Researcher: The surface to be covered is a set of helices and a connecting loop on a phage tail assembly chaperone from Pseudomonadaceae. The binder is a 93-residue minibinder.

Target sequence: MAKIRIAQNATFTAPVLIPIVGSTPEKVEFTFKYRDRAELAALFDEWNEKRKKAQAALGDKPSWSEIVAVDTEQQTQQIKDLVVSWGFDDEYSDANIVAFVKSCQGAAEAVVKAHEGAYSQARLGN

Starting binder: GETTAFRFKDGSVVYVRRDDDKYQVLAVGKDAKSIRPESREIDGIRVDIKRTGENTVTVRIRDKDGKSAVARFDQSNPNKPSFQTARVDDPNV

Computed backbone of the complex, before any changes:
């Protein structure tokens, strides 16, 4: 019987509800890096600082393509920061992460939501 | 359609692009608890931002012709980006 330890470099899995246009969202299992409370806070601070820099660089009248490019890059990085592997048939790679983000509106939102849900344990995902 | 950045005092930025019968909206900001009701008007478009739930931020867009749209964002993680397309429908929504 396995002993329970304070995790270091541990991972965990959770289903991500992938939005599908015109149908019920599909569940795909993702494997996440475990982070403790302090590590998550530091990560979220880093995401916030990157966001602030990107907002400043875009200016007041950015093109929509510039906004989408920045958003794509940010979503891709957030997925890479949280995820080790995924249950898609496609290989888990930088190129396929970008493809996922481009093809699925709200990809990073879905991933982050599943990650948050796994930490709650008592909360049932939808 | 033209994209305009609406910058708010709390550090939030809402990017709004209008096409005929819809608005594309990207809200980039802090968590819902730090959002204060604020309105900005640029080039005949008025954007209102406010907290409408524990983790919900609502952006209301109204143009000079009286057409409006509403986008709602989940801000439970203050650093995640949010993107929505909001259809022009009921000006009271």
């Amino acid at each position: 019987m396995a002993k329970i330890r304070i995790a270091q470099n541990a991972t965990f899995t959770a289903p991500v509800l992938i939005p599908i246009v015109g149908s019920t969202p599909e569940k795909v299992e993702f494997t996440f890096k475990y982070r403790d409370r302090a590590e998550l806070a530091a990560l979220f601070d880093e995401w916030n600082e990157k966001r602030k820099k990107a907002q400043a660089a875009l200016g007041d009248k950015p093109s929509w393509s510039e906004i989408v490019a920045v958003d794509t890059e940010q979503q891709t990085q957030q997925i890479k920061d949280l995820v080790v592997s995924w249950g898609f048939d496609d290989e888990y790679s930088d190129a396929n992460i970008v493809a996922f983000v481009k093809s699925c509106q709200g990809a990073a939102e879905a991933v982050v939501k599943a990650h948050e849900g796994a930490y709650s344990q008592a909360r049932l995902g939808n | 359609g033209e994209t305009t950045a609406f910058r708010f005092k709390d550090g939030s930025v809402v990017y709004v692009r209008r096409d005929d019968d819809k608005y594309q909206v990207l809200a980039v900001g802090k968590d819902a608890k730090s959002i204060r009701p604020e309105s900005r008007e640029i080039d005949g478009i008025r954007v209102d931002i406010k907290r409408t739930g524990e983790n919900t931020v609502t952006v209301r867009i109204r143009d000079k012709d009286g057409k409006s749209a509403v986008a709602r964002f989940d801000q439970s993680n203050p650093n995640k980006p949010s993107f929505q397309t909001a259809r022009v429908d009921d000006p009271n929504v």

Modeller: All structures and outcomes here are computed predictions, so real binding may differ. Each variant is built on the running best and compared with it. At first that is the starting design, which the model cannot place on the target with confidence.

Researcher: What does R7H do, in the binder's first strand?

Modeller: It is predicted to impair binding. Histidine is shorter than arginine and mostly uncharged, but neither design has a reliable placement, so contacts cannot explain the result.

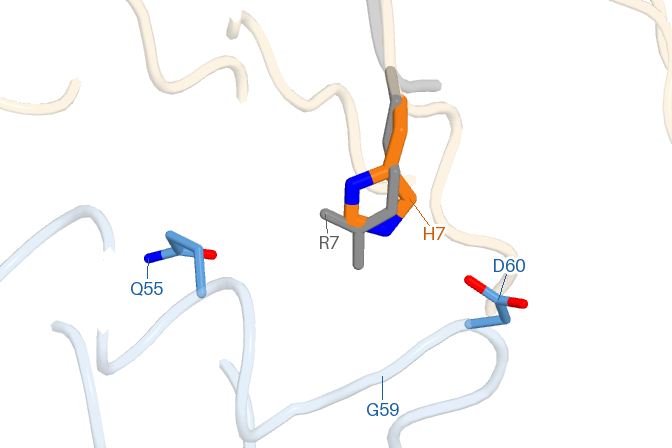
R7H is shown with the old side chain in gray, the new one in orange, and target residues Q55, G59 and D60 in blue. In every panel, a dashed line is a polar contact in that particular model; the text follows the consensus of the predictions, so the two can differ.

Researcher: And Q24I, in the third strand?

Modeller: A predicted loss. A polar amide gives way to a branched hydrophobic side chain, and the binder's position stays uncertain.

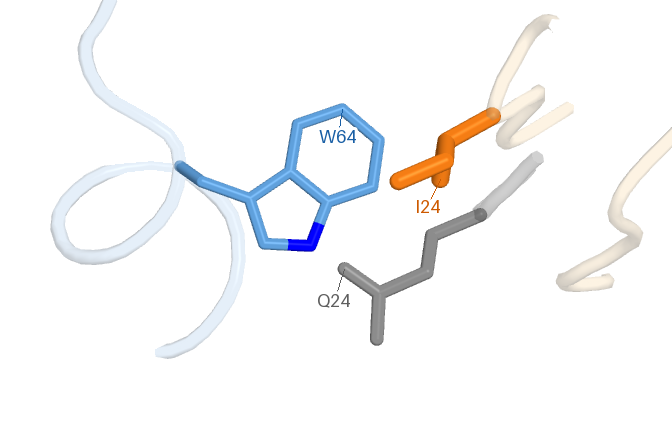
Q24I is shown with target residue W64.

Researcher: What about V25L/S76P, in the third strand and a loop?

Modeller: That variant is less likely to bind, by the model. Leucine adds bulk and proline restricts the backbone, but there are no dependable contacts to interpret, and neither change is tested alone.

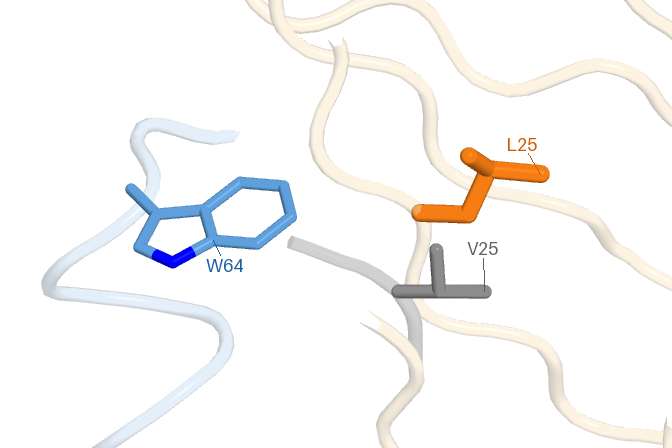
V25L is shown with target residue W64.

Researcher: Suppose R7E reverses the charge in the first strand.

Modeller: It is predicted to be harmful, again without a settled placement. Both histidine and glutamate fare worse than arginine, which hints that its length or positive charge matters.

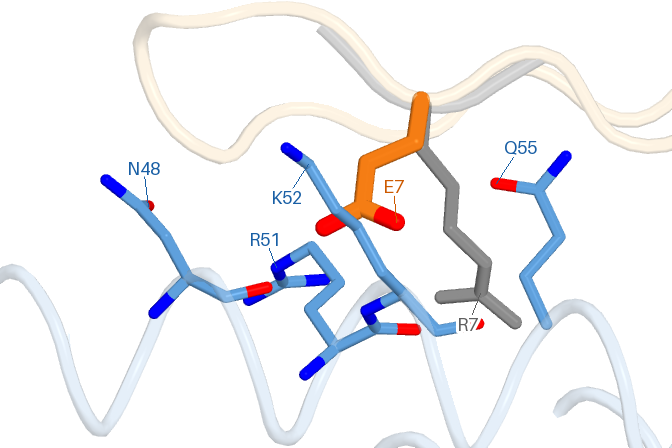
R7E is shown with target N48, R51, K52 and Q55, the old binder laid onto the new pose.

Researcher: How does the loop change N79Q fare?

Modeller: It gives a predicted loss. The amide moves one carbon farther out, but the complex is too uncertain to show why that matters. The starting design remains the running best.

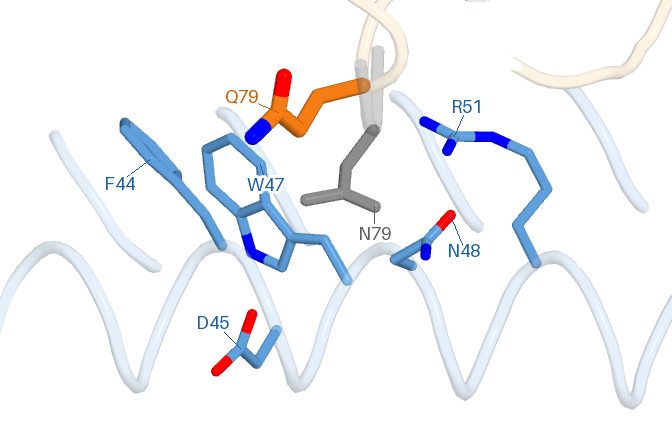
N79Q is shown with target F44, D45, W47, N48 and R51.

Researcher: What happens with G11H/K80L, both in loops?

Modeller: The modelled interface improves, and this becomes the running best. The binder now has a defined placement. Its H11 makes a backbone hydrogen bond to target R51 and rests against target K52, while its L80 lies against target A108, E109 and V112. Leucine plausibly suits that partly hydrophobic patch better than lysine, though the gain belongs to the pair.

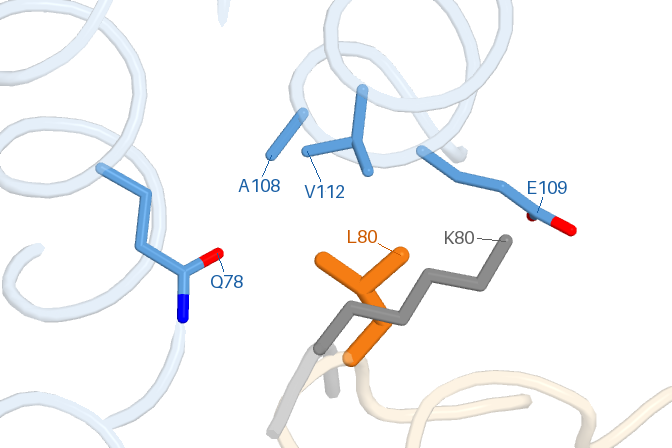
K80L is shown with target Q78, A108, E109 and V112.

Researcher: What does A5G do in the first strand?

Modeller: It is predicted to impair binding. Binder A5 touches target D60, and their backbones share a hydrogen bond. With glycine, the placement becomes uncertain. Glycine could form the same bond, so its flexibility or the missing methyl group may be responsible.

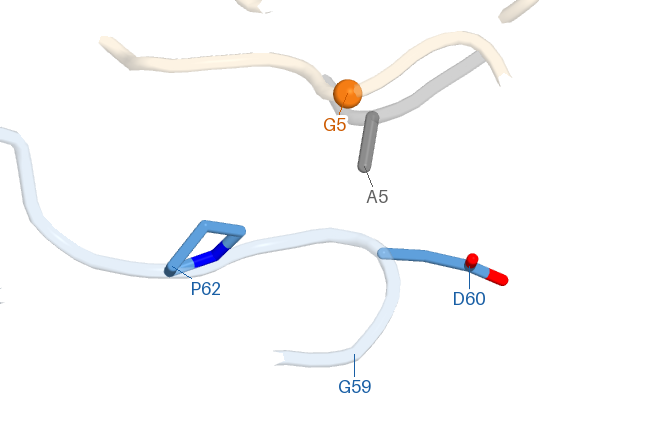
A5G is shown with target G59, D60 and P62.

Researcher: And A5L/Y15R, across the first two strands?

Modeller: A large predicted loss. Binder Y15 hydrogen bonds to target Q55 and lies against target Q55, P62 and I67, whereas the variant has no reliable placement. Leucine may crowd the backbone pairing with target D60, or arginine may suit the tyrosine's largely nonpolar site poorly. The two effects cannot be separated here.

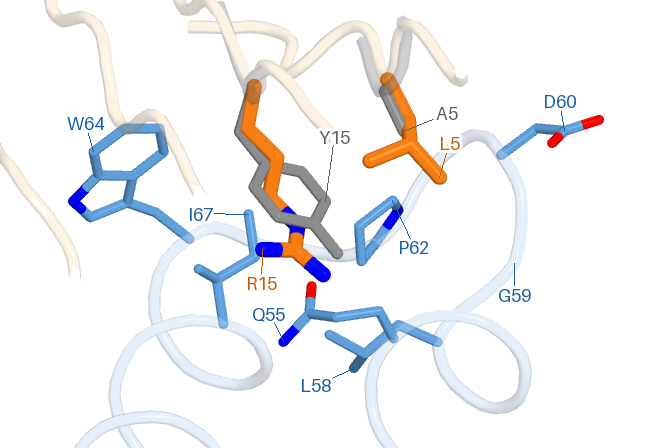
A5L/Y15R is laid onto the earlier pose, with target residues including Q55, D60, P62 and I67.

Researcher: What about Y15L alone?

Modeller: By the model, it is much less likely to bind. The defined placement disappears along with the tyrosine's ring and hydroxyl, suggesting that hydrophobic character alone is insufficient beside target P62 and I67.

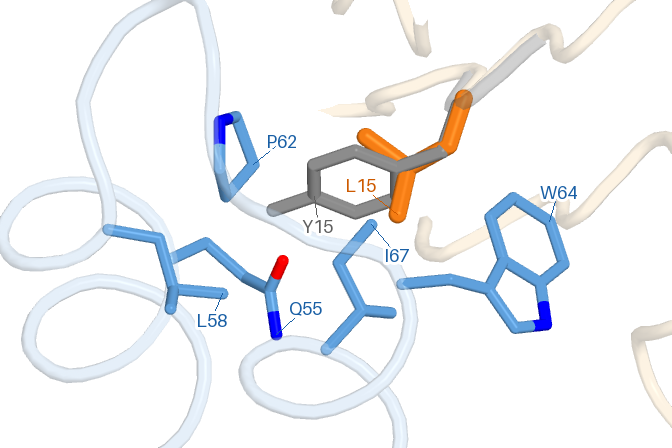
Y15L is laid onto the earlier pose, with target Q55, L58, P62, W64 and I67.

Researcher: How does F83D fare, in the eighth strand?

Modeller: It is predicted to be harmless, with no clear gain. Binder F83 touches target W64, whereas aspartate hydrogen bonds to target Q105. Binder Y15 also picks up target L58 and W64. These contacts may offset the missing ring, and the running best keeps F83.

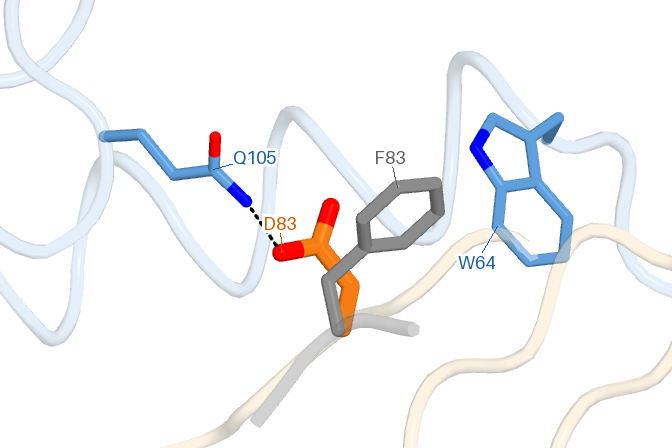
F83D is shown with target W64 and Q105.

Researcher: And Y15A, back in the second strand?

Modeller: The modelled interface deteriorates sharply, and the binder's position becomes unclear. A methyl group presumably cannot span target Q55, P62 and I67 as tyrosine does.

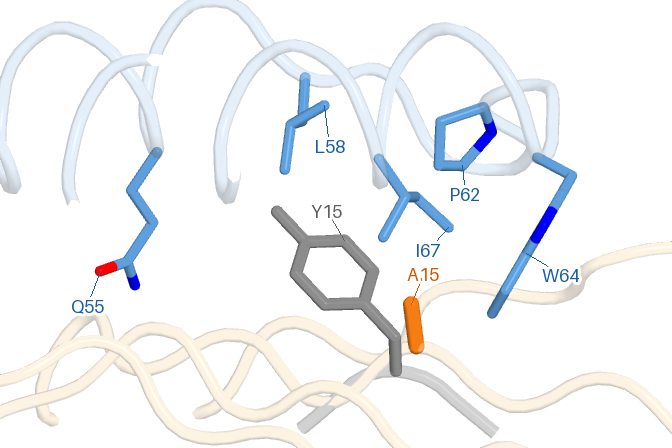
Y15A is shown with target Q55, L58, P62, W64 and I67.

Researcher: What does L26A do in the third strand?

Modeller: It brings a large predicted gain and is carried forward. Both leucine and alanine touch target W64, so the smaller residue may let the binder settle better around that bulky ring. Binder T3 now meets target P62, and binder S76 and N77 hydrogen bond to target E109 and Q78, respectively. In exchange, binder P78 and N79 lose backbone hydrogen bonds to target R51 and Q78, and binder L80 leaves target A108.

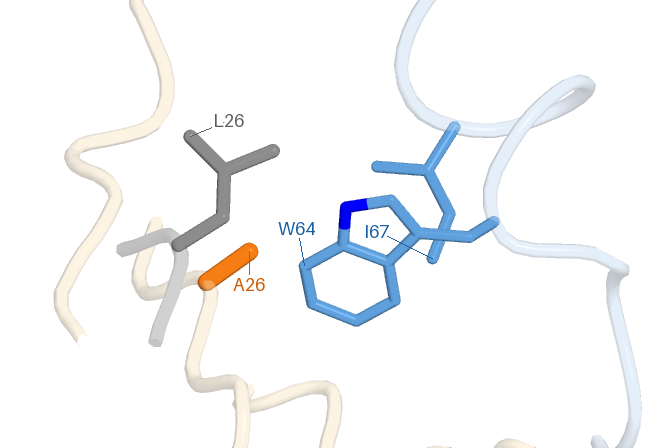
L26A is shown with target W64 and I67.

Researcher: What about the loop change P81F?

Modeller: It is predicted to improve binding and joins the running best. Proline touches only target D71, while phenylalanine also reaches target L58, I67 and V70. Covering those hydrophobic helix residues is the likely benefit. Binder L80 regains target A108, although binder Y15 loses its hydrogen bond and packing with target Q55.

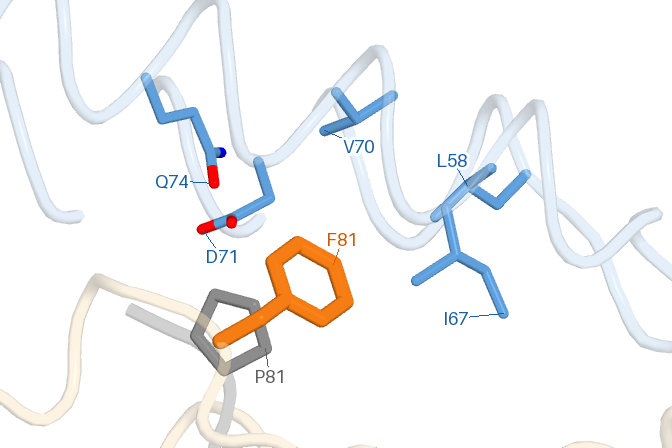
P81F is shown with target L58, I67, V70, D71 and Q74.

Researcher: How does Y15L fare on this background?

Modeller: It is predicted to be very harmful. Leucine keeps the contacts with target P62 and I67 but loses the tyrosine's contact with target L58. Since the running best already lacks the hydrogen bond to target Q55, the ring's reach and shape seem to be what matters.

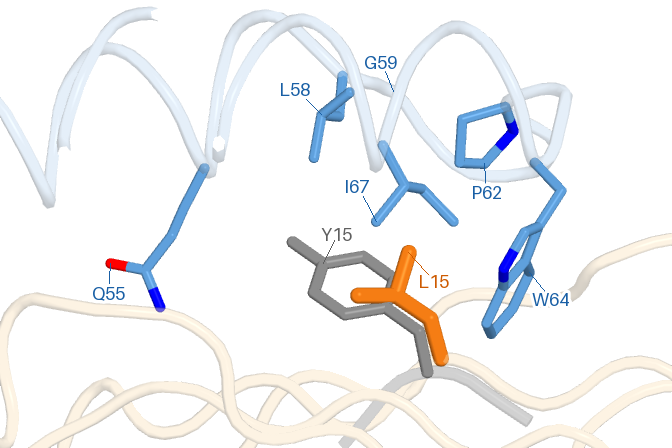
Y15L is shown with target residues including L58, P62 and I67.

Researcher: And D31P, in a loop?

Modeller: A predicted gain, so it is kept. Neither residue makes lasting contact with the target. Elsewhere, binder H11 gains packing against target K52 and binder F83 loses it against target V68. Proline may stiffen the loop usefully, but the contacts do not explain the result.

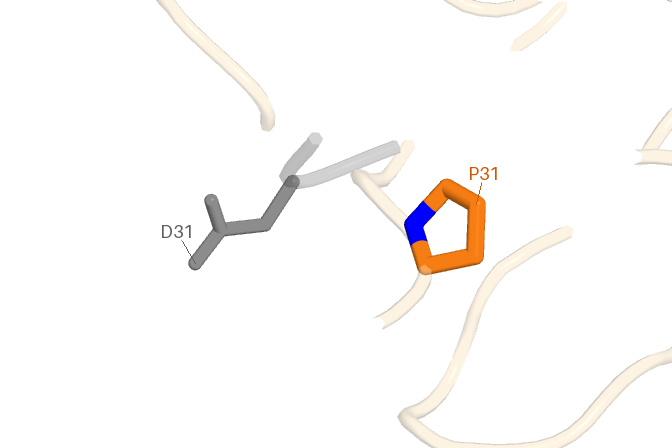
D31P is shown with the old binder laid onto the new pose and no target residue near enough to draw.

Researcher: What does adding a hydroxyl with F83Y do?

Modeller: Predicted binding is essentially unchanged. Phenylalanine here lies against target W64, I67 and D71. Tyrosine gives up I67 and adds a hydrogen bond to D71, while binder Y15 recovers its contacts with target Q55. As with aspartate, the exchange looks even, and F83 stays.

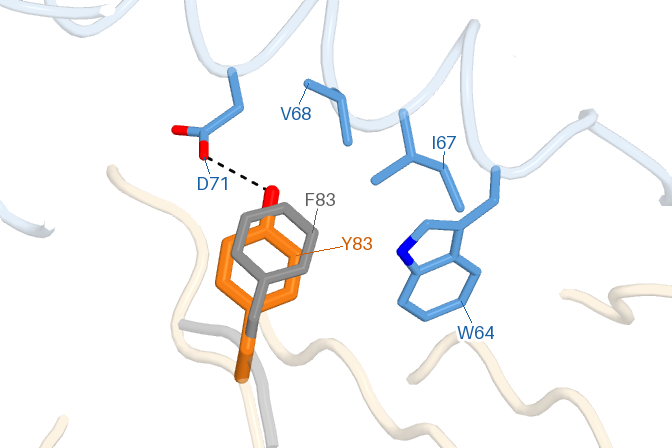
F83Y is shown with target W64, I67, V68 and D71.

Researcher: What about R7L/N77L, in the first strand and a loop?

Modeller: The modelled interface deteriorates greatly. Binder R7 forms a salt bridge with target D60 and hydrogen bonds to the backbone of target Q55 and G59, while binder N77 hydrogen bonds to target Q78. Neither leucine holds a contact, and binder L80 loses target Q75. Losing those polar links probably explains the outcome, though each change's share is unknown.

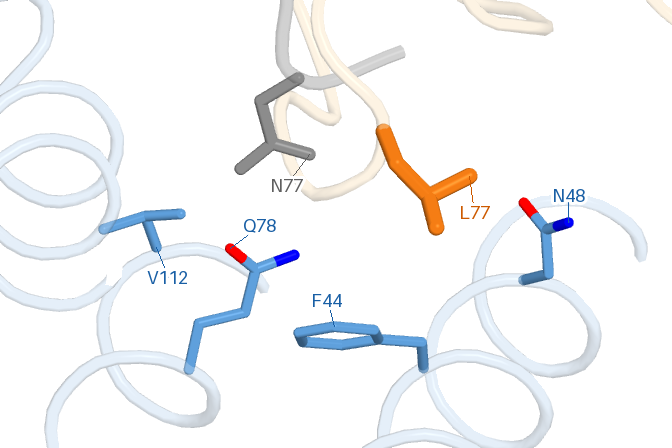
N77L is shown with target F44, N48, Q78 and V112.

Researcher: And Q75R, in a binder loop?

Modeller: It is predicted to impair binding and is not kept. It adds a positive charge, but neither side chain consistently touches the target, so the contacts offer no explanation.

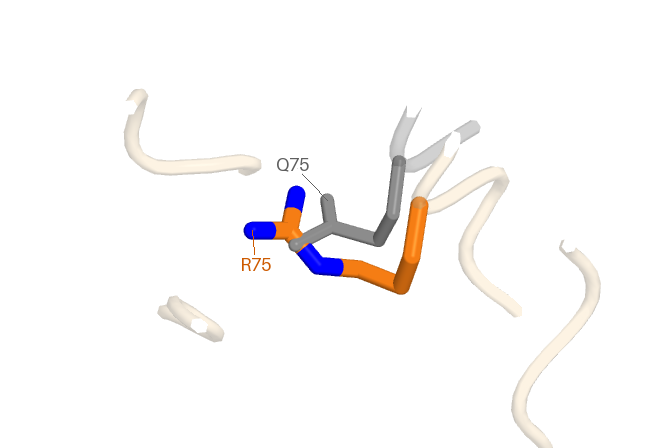
Q75R is shown with no target residue near enough to draw.

Researcher: Which design is best overall?

Modeller: The one carrying G11H/L26A/D31P/K80L/P81F. By the model, it is far more likely to bind than the start, and its interface is predicted with confidence.

Its sequence is: GETTAFRFKDHSVVYVRRDDDKYQVAAVGKPAKSIRPESREIDGIRVDIKRTGENTVTVRIRDKDGKSAVARFDQSNPNLFSFQTARVDDPNV

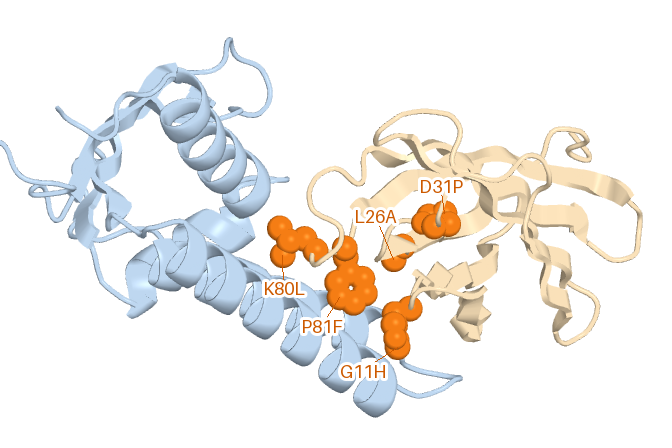
The whole complex is shown with the target in pale blue, the binder in pale orange, and side chains that differ from the start as orange spheres.

Researcher: What does this target want from a binder?

Modeller: The predictions favor aromatic rings over the target's hydrophobic patch, with binder Y15 against target L58, P62 and I67, and binder F81 against target I67, V70 and D71. Beside target W64, they prefer small alanine to leucine at binder position 26. Binder position 83 is more tolerant, accepting aspartate or tyrosine in the backgrounds tried.

Around that center, they favor polar links to the target's loop, where binder A5 pairs with the backbone of target D60 and binder R7 meets its charge. Binder N77 supplies an amide for target Q78. Binder H11 and L80, favored as a pair, put histidine by target R51 and K52 and leucine against target Q74, Q75, Q78 and A108. Proline at binder position 31 seems to help indirectly.

The predictions argue most strongly against replacing binder Y15 with a smaller aliphatic residue, or swapping binder R7 and N77 together for leucines. They also disfavor glycine at binder position 5 and histidine or glutamate at position 7.